# Side-chain swaps in a minibinder against a Micrococcales DNA alkylation repair protein

The binder covers a patch of the Micrococcales DNA alkylation repair protein where two helical stretches meet at a short serine-serine loop. Neighbouring loops complete the surface, which mixes aromatic, small and charged side chains with exposed backbone.

Target sequence: MREACDLVDEALQYESSWRRAEEHRAMFGEGTAYYGASVGAIRATLRDTLRRFPDLTHDEITALSSLLWEVDVYERRLAAVILLQSHLDVLVVTDLTRLEGFLRSSGVDELGLALARDVIRPLLHSLADRDRSRADTVIARWTESEDLLLRRAAQTAAYDS

Starting binder, 87 residues: SSSISSMSAAEVVEEFFGFVAGLGDDPEKVLDLLDAAGEESATLKEIAKAVLDGEADRYTPAELRSALREFKPVYFKYYLEERRRRR

The two are predicted to dock like this:
Amino acid sequence: MREACDLVDEALQYESSWRRAEEHRAMFGEGTAYYGASVGAIRATLRDTLRRFPDLTHDEITALSSLLWEVDVYERRLAAVILLQSHLDVLVVTDLTRLEGFLRSSGVDELGLALARDVIRPLLHSLADRDRSRADTVIARWTESEDLLLRRAAQTAAYDS
Amino acid sequence: SSSISSMSAAEVVEEFFGFVAGLGDDPEKVLDLLDAAGEESATLKEIAKAVLDGEADRYTPAELRSALREFKPVYFKYYLEERRRRR
């Protein structure tokens, strides 16, 4: 997965824009770095990379998401969110531990909100019985966390739309 | 499809000077960064110097775009490393 991550990162740097990076920094704050790649460029880059790495397993998808998240660049982390969103069908309740780690290190509210809205909430809605009960326990713990990003993510994940 | 592949010479020059602003408005830091990166081509350094000296018209738009493509990863490696050191 490191090769796939490097391809995404190289393409995002290539699609960078100084002006757009400054606009994003002014809007979302200095909690991450910014390349200034557009959301459209992120989506296209992921699509092109996944064509080169077809039929990825759960462990490969989640490893790639972690490699992208590892460097605190807004566009890398948003790429991880979009990657997980497009592969919701492979995610399981135990992935909430990984997602909690992402939330704690998100650096800006916008990334935490995107992760909660686009990954965590749909994951919760896909779970039933024991798995849903496990997920509800995790969300309840986030609601009482000292970490503001976890509390906000729990609130966002509870909304239907 | 890359936005660099369609950039005019003027757009490339503007982007280079955006990086100068990111380095504290010091054009010499751009050249120092290229020297510190090591394996950079002499051609990249010559084009970057020409752009910073207002002589970008010595090069074709395609040459300017290629230089910008080579420069971006050098800049971001420095920028991200400096960010880590400050956290």

All structures and outcomes here come from computation, not from measurement. Every swap is in the binder, and each candidate is built on and compared with the working design, the best one so far.

## 1. p.Phe76Asp/p.Tyr79Leu

In binder helix 5, Phe76 rests against target Gln13, Ser16 and Tyr35, while Tyr79 hydrogen-bonds to target Arg25 and touches Ala33. The candidate underperforms badly in silico and is dropped. Its placement is too uncertain to read contacts from. Burying a charge where an aromatic ring sat is a plausible cause, although neither swap is isolated.

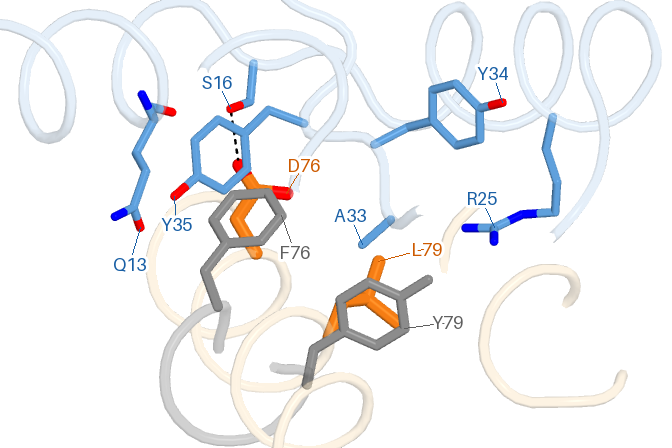
The p.Phe76Asp/p.Tyr79Leu swaps, with old side chains in gray, new ones in orange, and target residues including Gln13, Ser16, Arg25 and Tyr35 in blue. Each close-up shows one of several predicted models, with close polar atoms joined by dashes; the text follows the consensus of the predictions, so the two can differ.

## 2. p.Lys72Tyr/p.Leu80Ile

Also in helix 5, Lys72 hydrogen-bonds to the target backbone at Tyr14 and Ser16 and to the Ser16 side chain, and Leu80 touches target Val73. The modelled interface deteriorates sharply. Tyr72 merely leans on target Ser16, while Ile80 reaches target Val71 and Val73. Losing the lysine's hydrogen bonds is the likelier cost, though Ile80 may contribute.

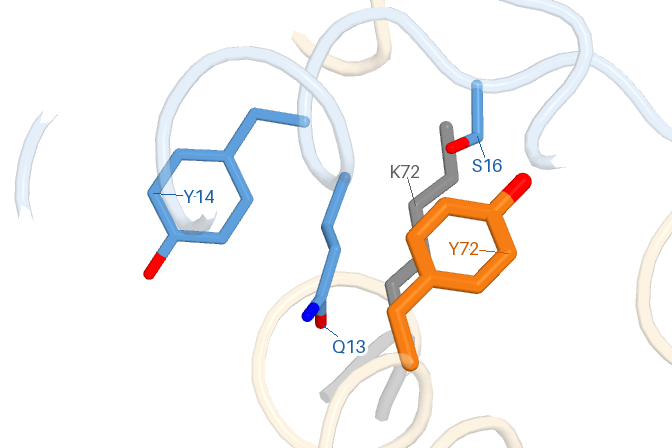
The p.Lys72Tyr swap beside target Gln13, Tyr14 and Ser16.

## 3. p.Ser5Ala

Ser5, in binder helix 1, only grazes target Tyr14. The prediction is essentially unchanged, so serine stays. Alanine grazes the same ring, suggesting that the hydroxyl adds little.

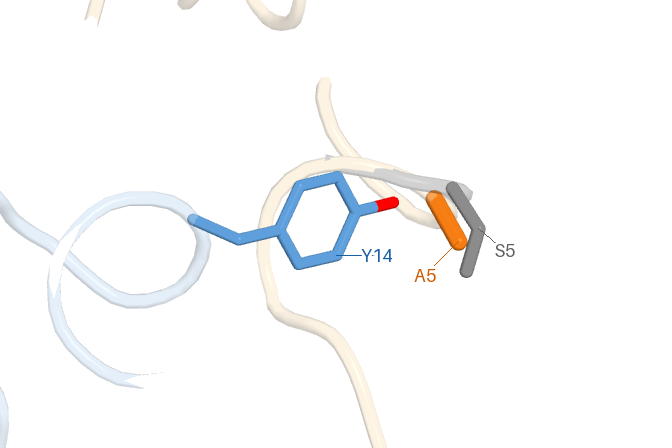
The p.Ser5Ala swap near target Tyr14.

## 4. p.Glu70Ala/p.Tyr79Glu

Glu70, in helix 5, has no lasting target contact, and Tyr79 meets target Arg25 and Ala33. This candidate comes out level with the working design and is set aside. Glu79 forms a salt bridge with target Arg25, while the one between binder Arg87 and target Asp72 disappears, so gain and loss may cancel.

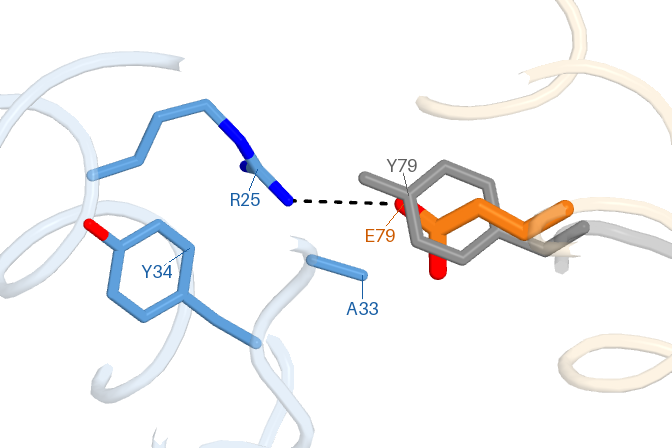
The p.Tyr79Glu swap with target Arg25, Ala33 and Tyr34.

## 5. p.Ile4Leu/p.Tyr79Ile

Ile4, in helix 1, lies against target Tyr14, and Tyr79 again starts on target Arg25 and Ala33. The modelled interface holds steady, and neither swap is kept. Leu4 retains the Tyr14 contact, Ile79 loses touch with the target, and binder Leu80 picks up target Val71. The bond to Arg25 therefore looks dispensable, which points to Asp76 as the trouble in candidate 1.

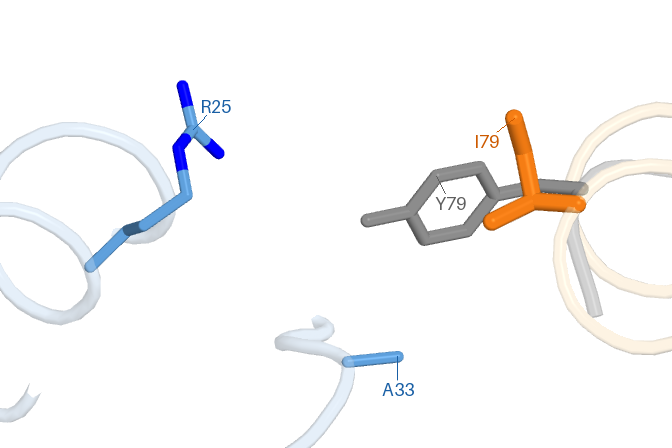
The p.Tyr79Ile swap with target Arg25 and Ala33.

## 6. p.Pro61Ala

Pro61, in helix 5, makes no consistent contact with the target. The swap is neutral in silico and is not adopted. Alanine generally suits helices better, but it does not engage the target either.

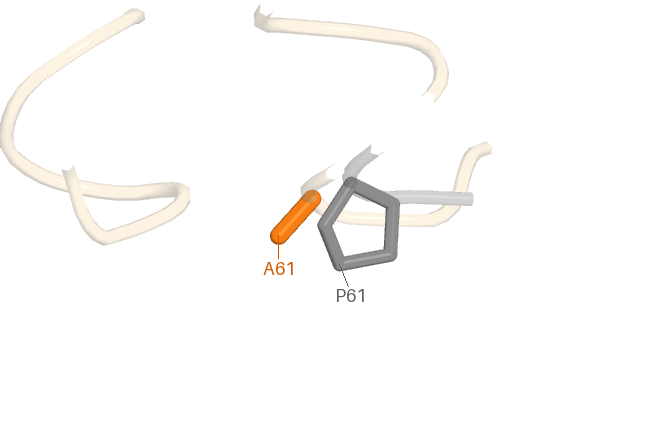
The p.Pro61Ala swap, with no target residue near enough to draw.

## 7. p.Ala37Leu/p.Phe76Trp

Ala37, in helix 3, has no regular partner on the target, whereas Phe76 sits on target Gln13, Ser16 and Tyr35. The candidate outperforms in silico and becomes the working design.

Trp76 keeps those contacts and adds a hydrogen bond to target Ser16. Binder Glu15 gains a hydrogen bond to target Ser17, and binder Phe19 settles against both serines. In exchange, binder Lys72 loses its bond to the Ser16 side chain, Tyr79 leaves target Ala33, and Arg83 releases the backbone of target Gly31. An indole probably suits this partly polar site because it combines a broad ring with an NH donor. Leu37 stays off the target, but this pairing cannot exclude an indirect effect.

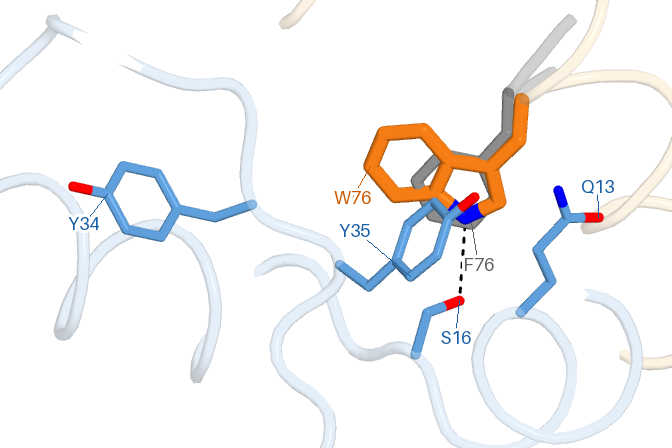
The p.Phe76Trp swap among target Gln13, Ser16, Tyr34 and Tyr35.

## 8. p.Ser2Tyr

Ser2, in helix 1, brushes target Glu15. The swap is expected neither to help nor to hurt, and is left out. Tyrosine remains just as peripheral, and a new backbone hydrogen bond from binder Ser1 to target Glu15 brings no evident benefit.

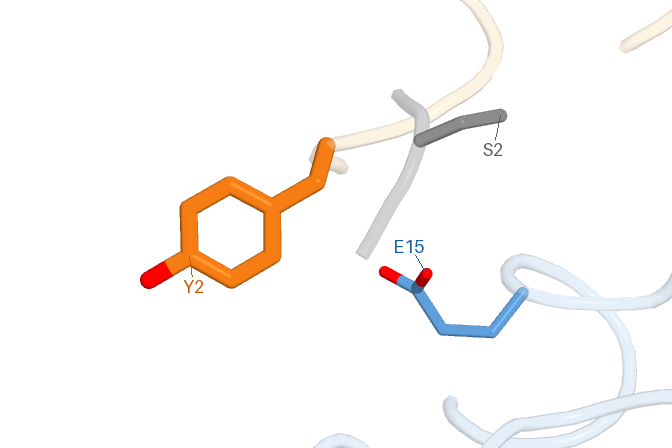
The p.Ser2Tyr swap near target Glu15, with the old binder overlaid on the new pose.

## 9. p.Ile4Trp

Binder Ile4 still lies against target Tyr14. With this swap the modelled interface improves, and Trp4 joins the working design. The ring lies along target Glu15, Ser16 and Ser17. Target Tyr14 gains a contact with binder Pro73 and loses its hydrogen bond to binder Arg69. The benefit could come from removing the aliphatic side chain and letting the binder resettle around Tyr14, so the new ring contacts need not be the cause.

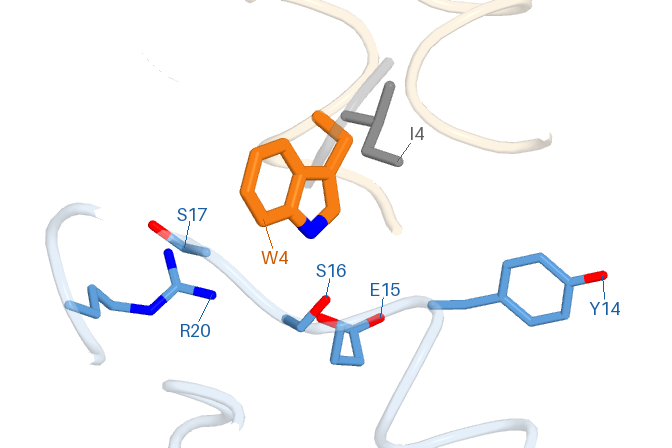
The p.Ile4Trp swap with target Tyr14, Glu15, Ser16, Ser17 and Arg20.

## 10. p.Phe16Met/p.Trp76Phe

Binder Phe16, in helix 2, has no stable target contact, while Trp76 touches target Gln13 and Tyr35 and hydrogen-bonds to Ser16. Together the swaps are expected to hurt. Phe76 keeps the packing without the hydrogen bond, and binder Trp4 shifts from the serine loop to target Tyr14. Binder Lys72 regains its bond to the Ser16 side chain, apparently without making up the loss. Either swap could be responsible.

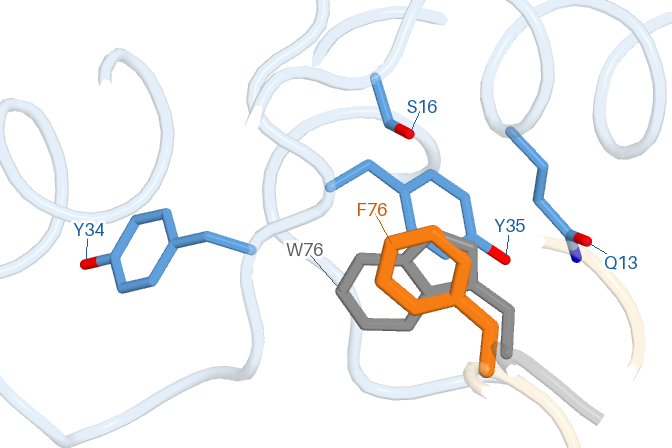
The p.Trp76Phe swap from this pair, with target Gln13, Ser16, Tyr34 and Tyr35.

## 11. p.Trp76Phe

Here only Trp76, with its hold on target Gln13, Ser16 and Tyr35, is replaced. The candidate underperforms in silico, so tryptophan stays. Again the hydrogen bond goes and binder Trp4 moves to target Tyr14. Since Leu37 is still present, this isolates the value of the indole, which may both bond to the loop and help position the binder.

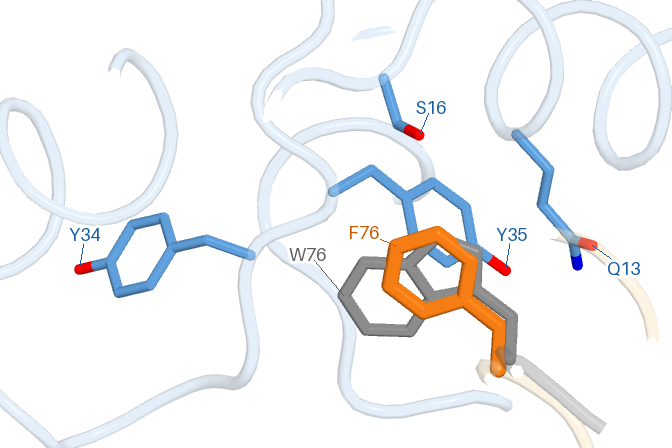
The single p.Trp76Phe swap with target Gln13, Ser16, Tyr34 and Tyr35.

## 12. p.Glu14Asp

Binder Glu14, in helix 2, forms a salt bridge with target Arg19 in the starting design, but now only skims target Trp18 and Arg19. The computed result hardly moves, and glutamate is retained. Aspartate makes no lasting contact, and there was probably little left to lose.

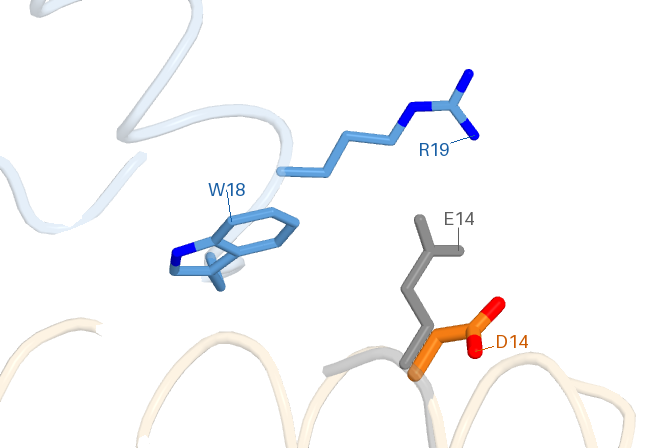
The p.Glu14Asp swap near target Trp18 and Arg19.

## 13. p.Glu15Asp

Binder Glu15, in helix 2, lies against target Ser17 and Trp18, hydrogen-bonding to Ser17 and to the backbone of Trp18 and Arg19. The modelled interface deteriorates. Asp15 keeps only the Trp18 backbone bond, and binder Trp4 comes away from both target serines. The charge is unchanged, so reach is the likely issue: glutamate seems long enough to cap the exposed backbone at the start of the target helix.

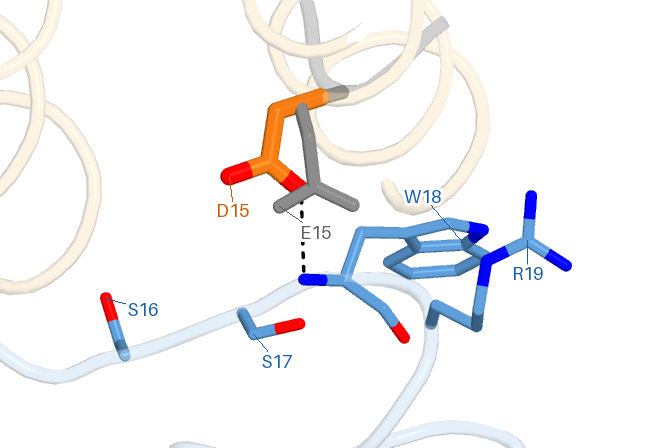
The p.Glu15Asp swap facing target Ser16, Ser17, Trp18 and Arg19.

## 14. p.Trp4Asn

Binder Trp4 covers target Glu15, Ser16 and Ser17. In silico the candidate is on a par with the working design, which keeps tryptophan. Asn4 has no persistent target contact, so the contacts do not explain this result. It hints that the gain in candidate 9 owes more to losing isoleucine than to adding a ring.

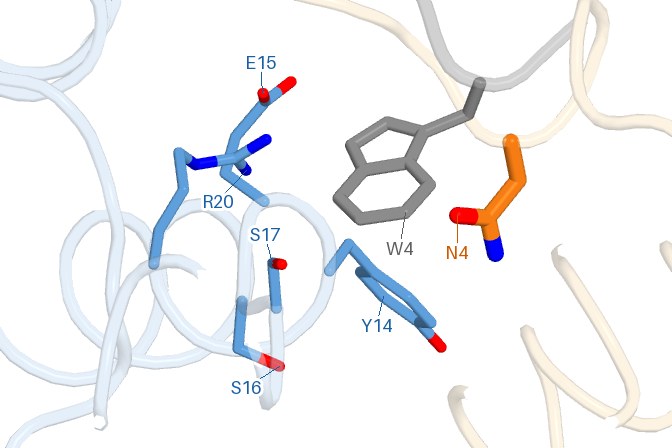
The p.Trp4Asn swap with target Tyr14, Glu15, Ser16, Ser17 and Arg20.

## 15. p.Glu15Tyr

Binder Glu15 supplies the hydrogen bonds to target Ser17 and the Trp18 and Arg19 backbone. This swap is expected to hurt severely. Tyr15 touches Ser17 but makes none of those bonds. Binder Pro73 also leaves target Tyr14, and Arg87 loses its salt bridge to target Asp72. A bulky neutral ring presumably cannot replace a carboxylate at the helix end.

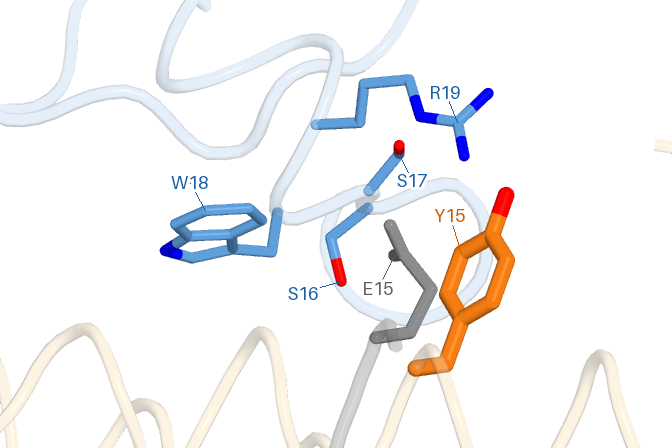
The p.Glu15Tyr swap facing target Ser16, Ser17, Trp18 and Arg19.

## 16. p.Arg83Tyr

Arg83, in helix 5, runs along target Thr32 and Ala33 and forms a salt bridge with target Asp72. The candidate underperforms in silico and is discarded. Tyr83 still touches Asp72, but the charge pairing and the other loop contacts are gone. A long, flexible cation appears better able to span these loops.

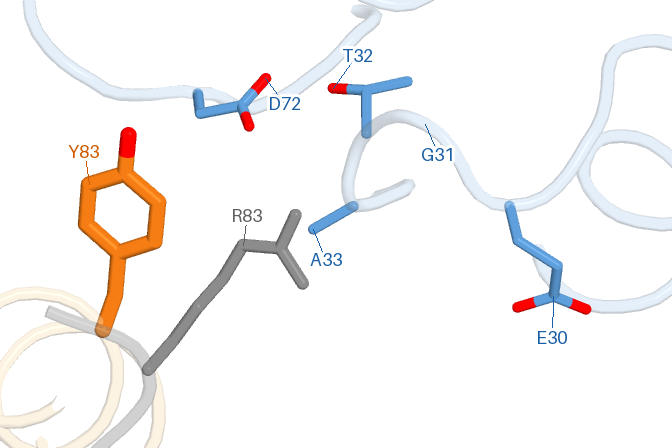
The p.Arg83Tyr swap with target Glu30, Gly31, Thr32, Ala33 and Asp72.

## What this target wants from a binder

The best design overall is candidate 9, which carries p.Ile4Trp/p.Ala37Leu/p.Phe76Trp. It outperforms the starting binder in silico, and its interface is confidently predicted.

Final sequence: SSSWSSMSAAEVVEEFFGFVAGLGDDPEKVLDLLDALGEESATLKEIAKAVLDGEADRYTPAELRSALREFKPVYWKYYLEERRRRR

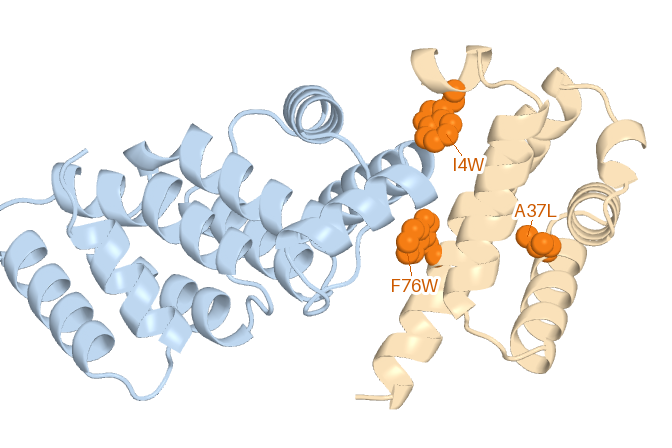
The final complex, with the target in pale blue, the binder in pale orange, and side chains that differ from the start as orange spheres.

The predictions favor a binder that hydrogen-bonds to the target's Ser16–Ser17 loop and the backbone on either side. That means glutamate at binder position 15, tryptophan at 76 against target Gln13, Ser16 and Tyr35, and probably lysine at 72, which is changed only in a pair. They also favor arginine at 83, opposite target Asp72.

Binder position 4 does about as well with asparagine as with tryptophan, and positions 2, 5, 14, 61 and 70 tolerate the swaps tried. Position 79 accepts glutamate or isoleucine, and Leu37 has no demonstrated role. The changes to avoid, as they are expected to weaken binding, are shortening binder Glu15 or making it aromatic, returning 76 to phenylalanine, and putting tyrosine at 83. On less direct evidence, the same goes for aspartate at 76 and tyrosine at 72.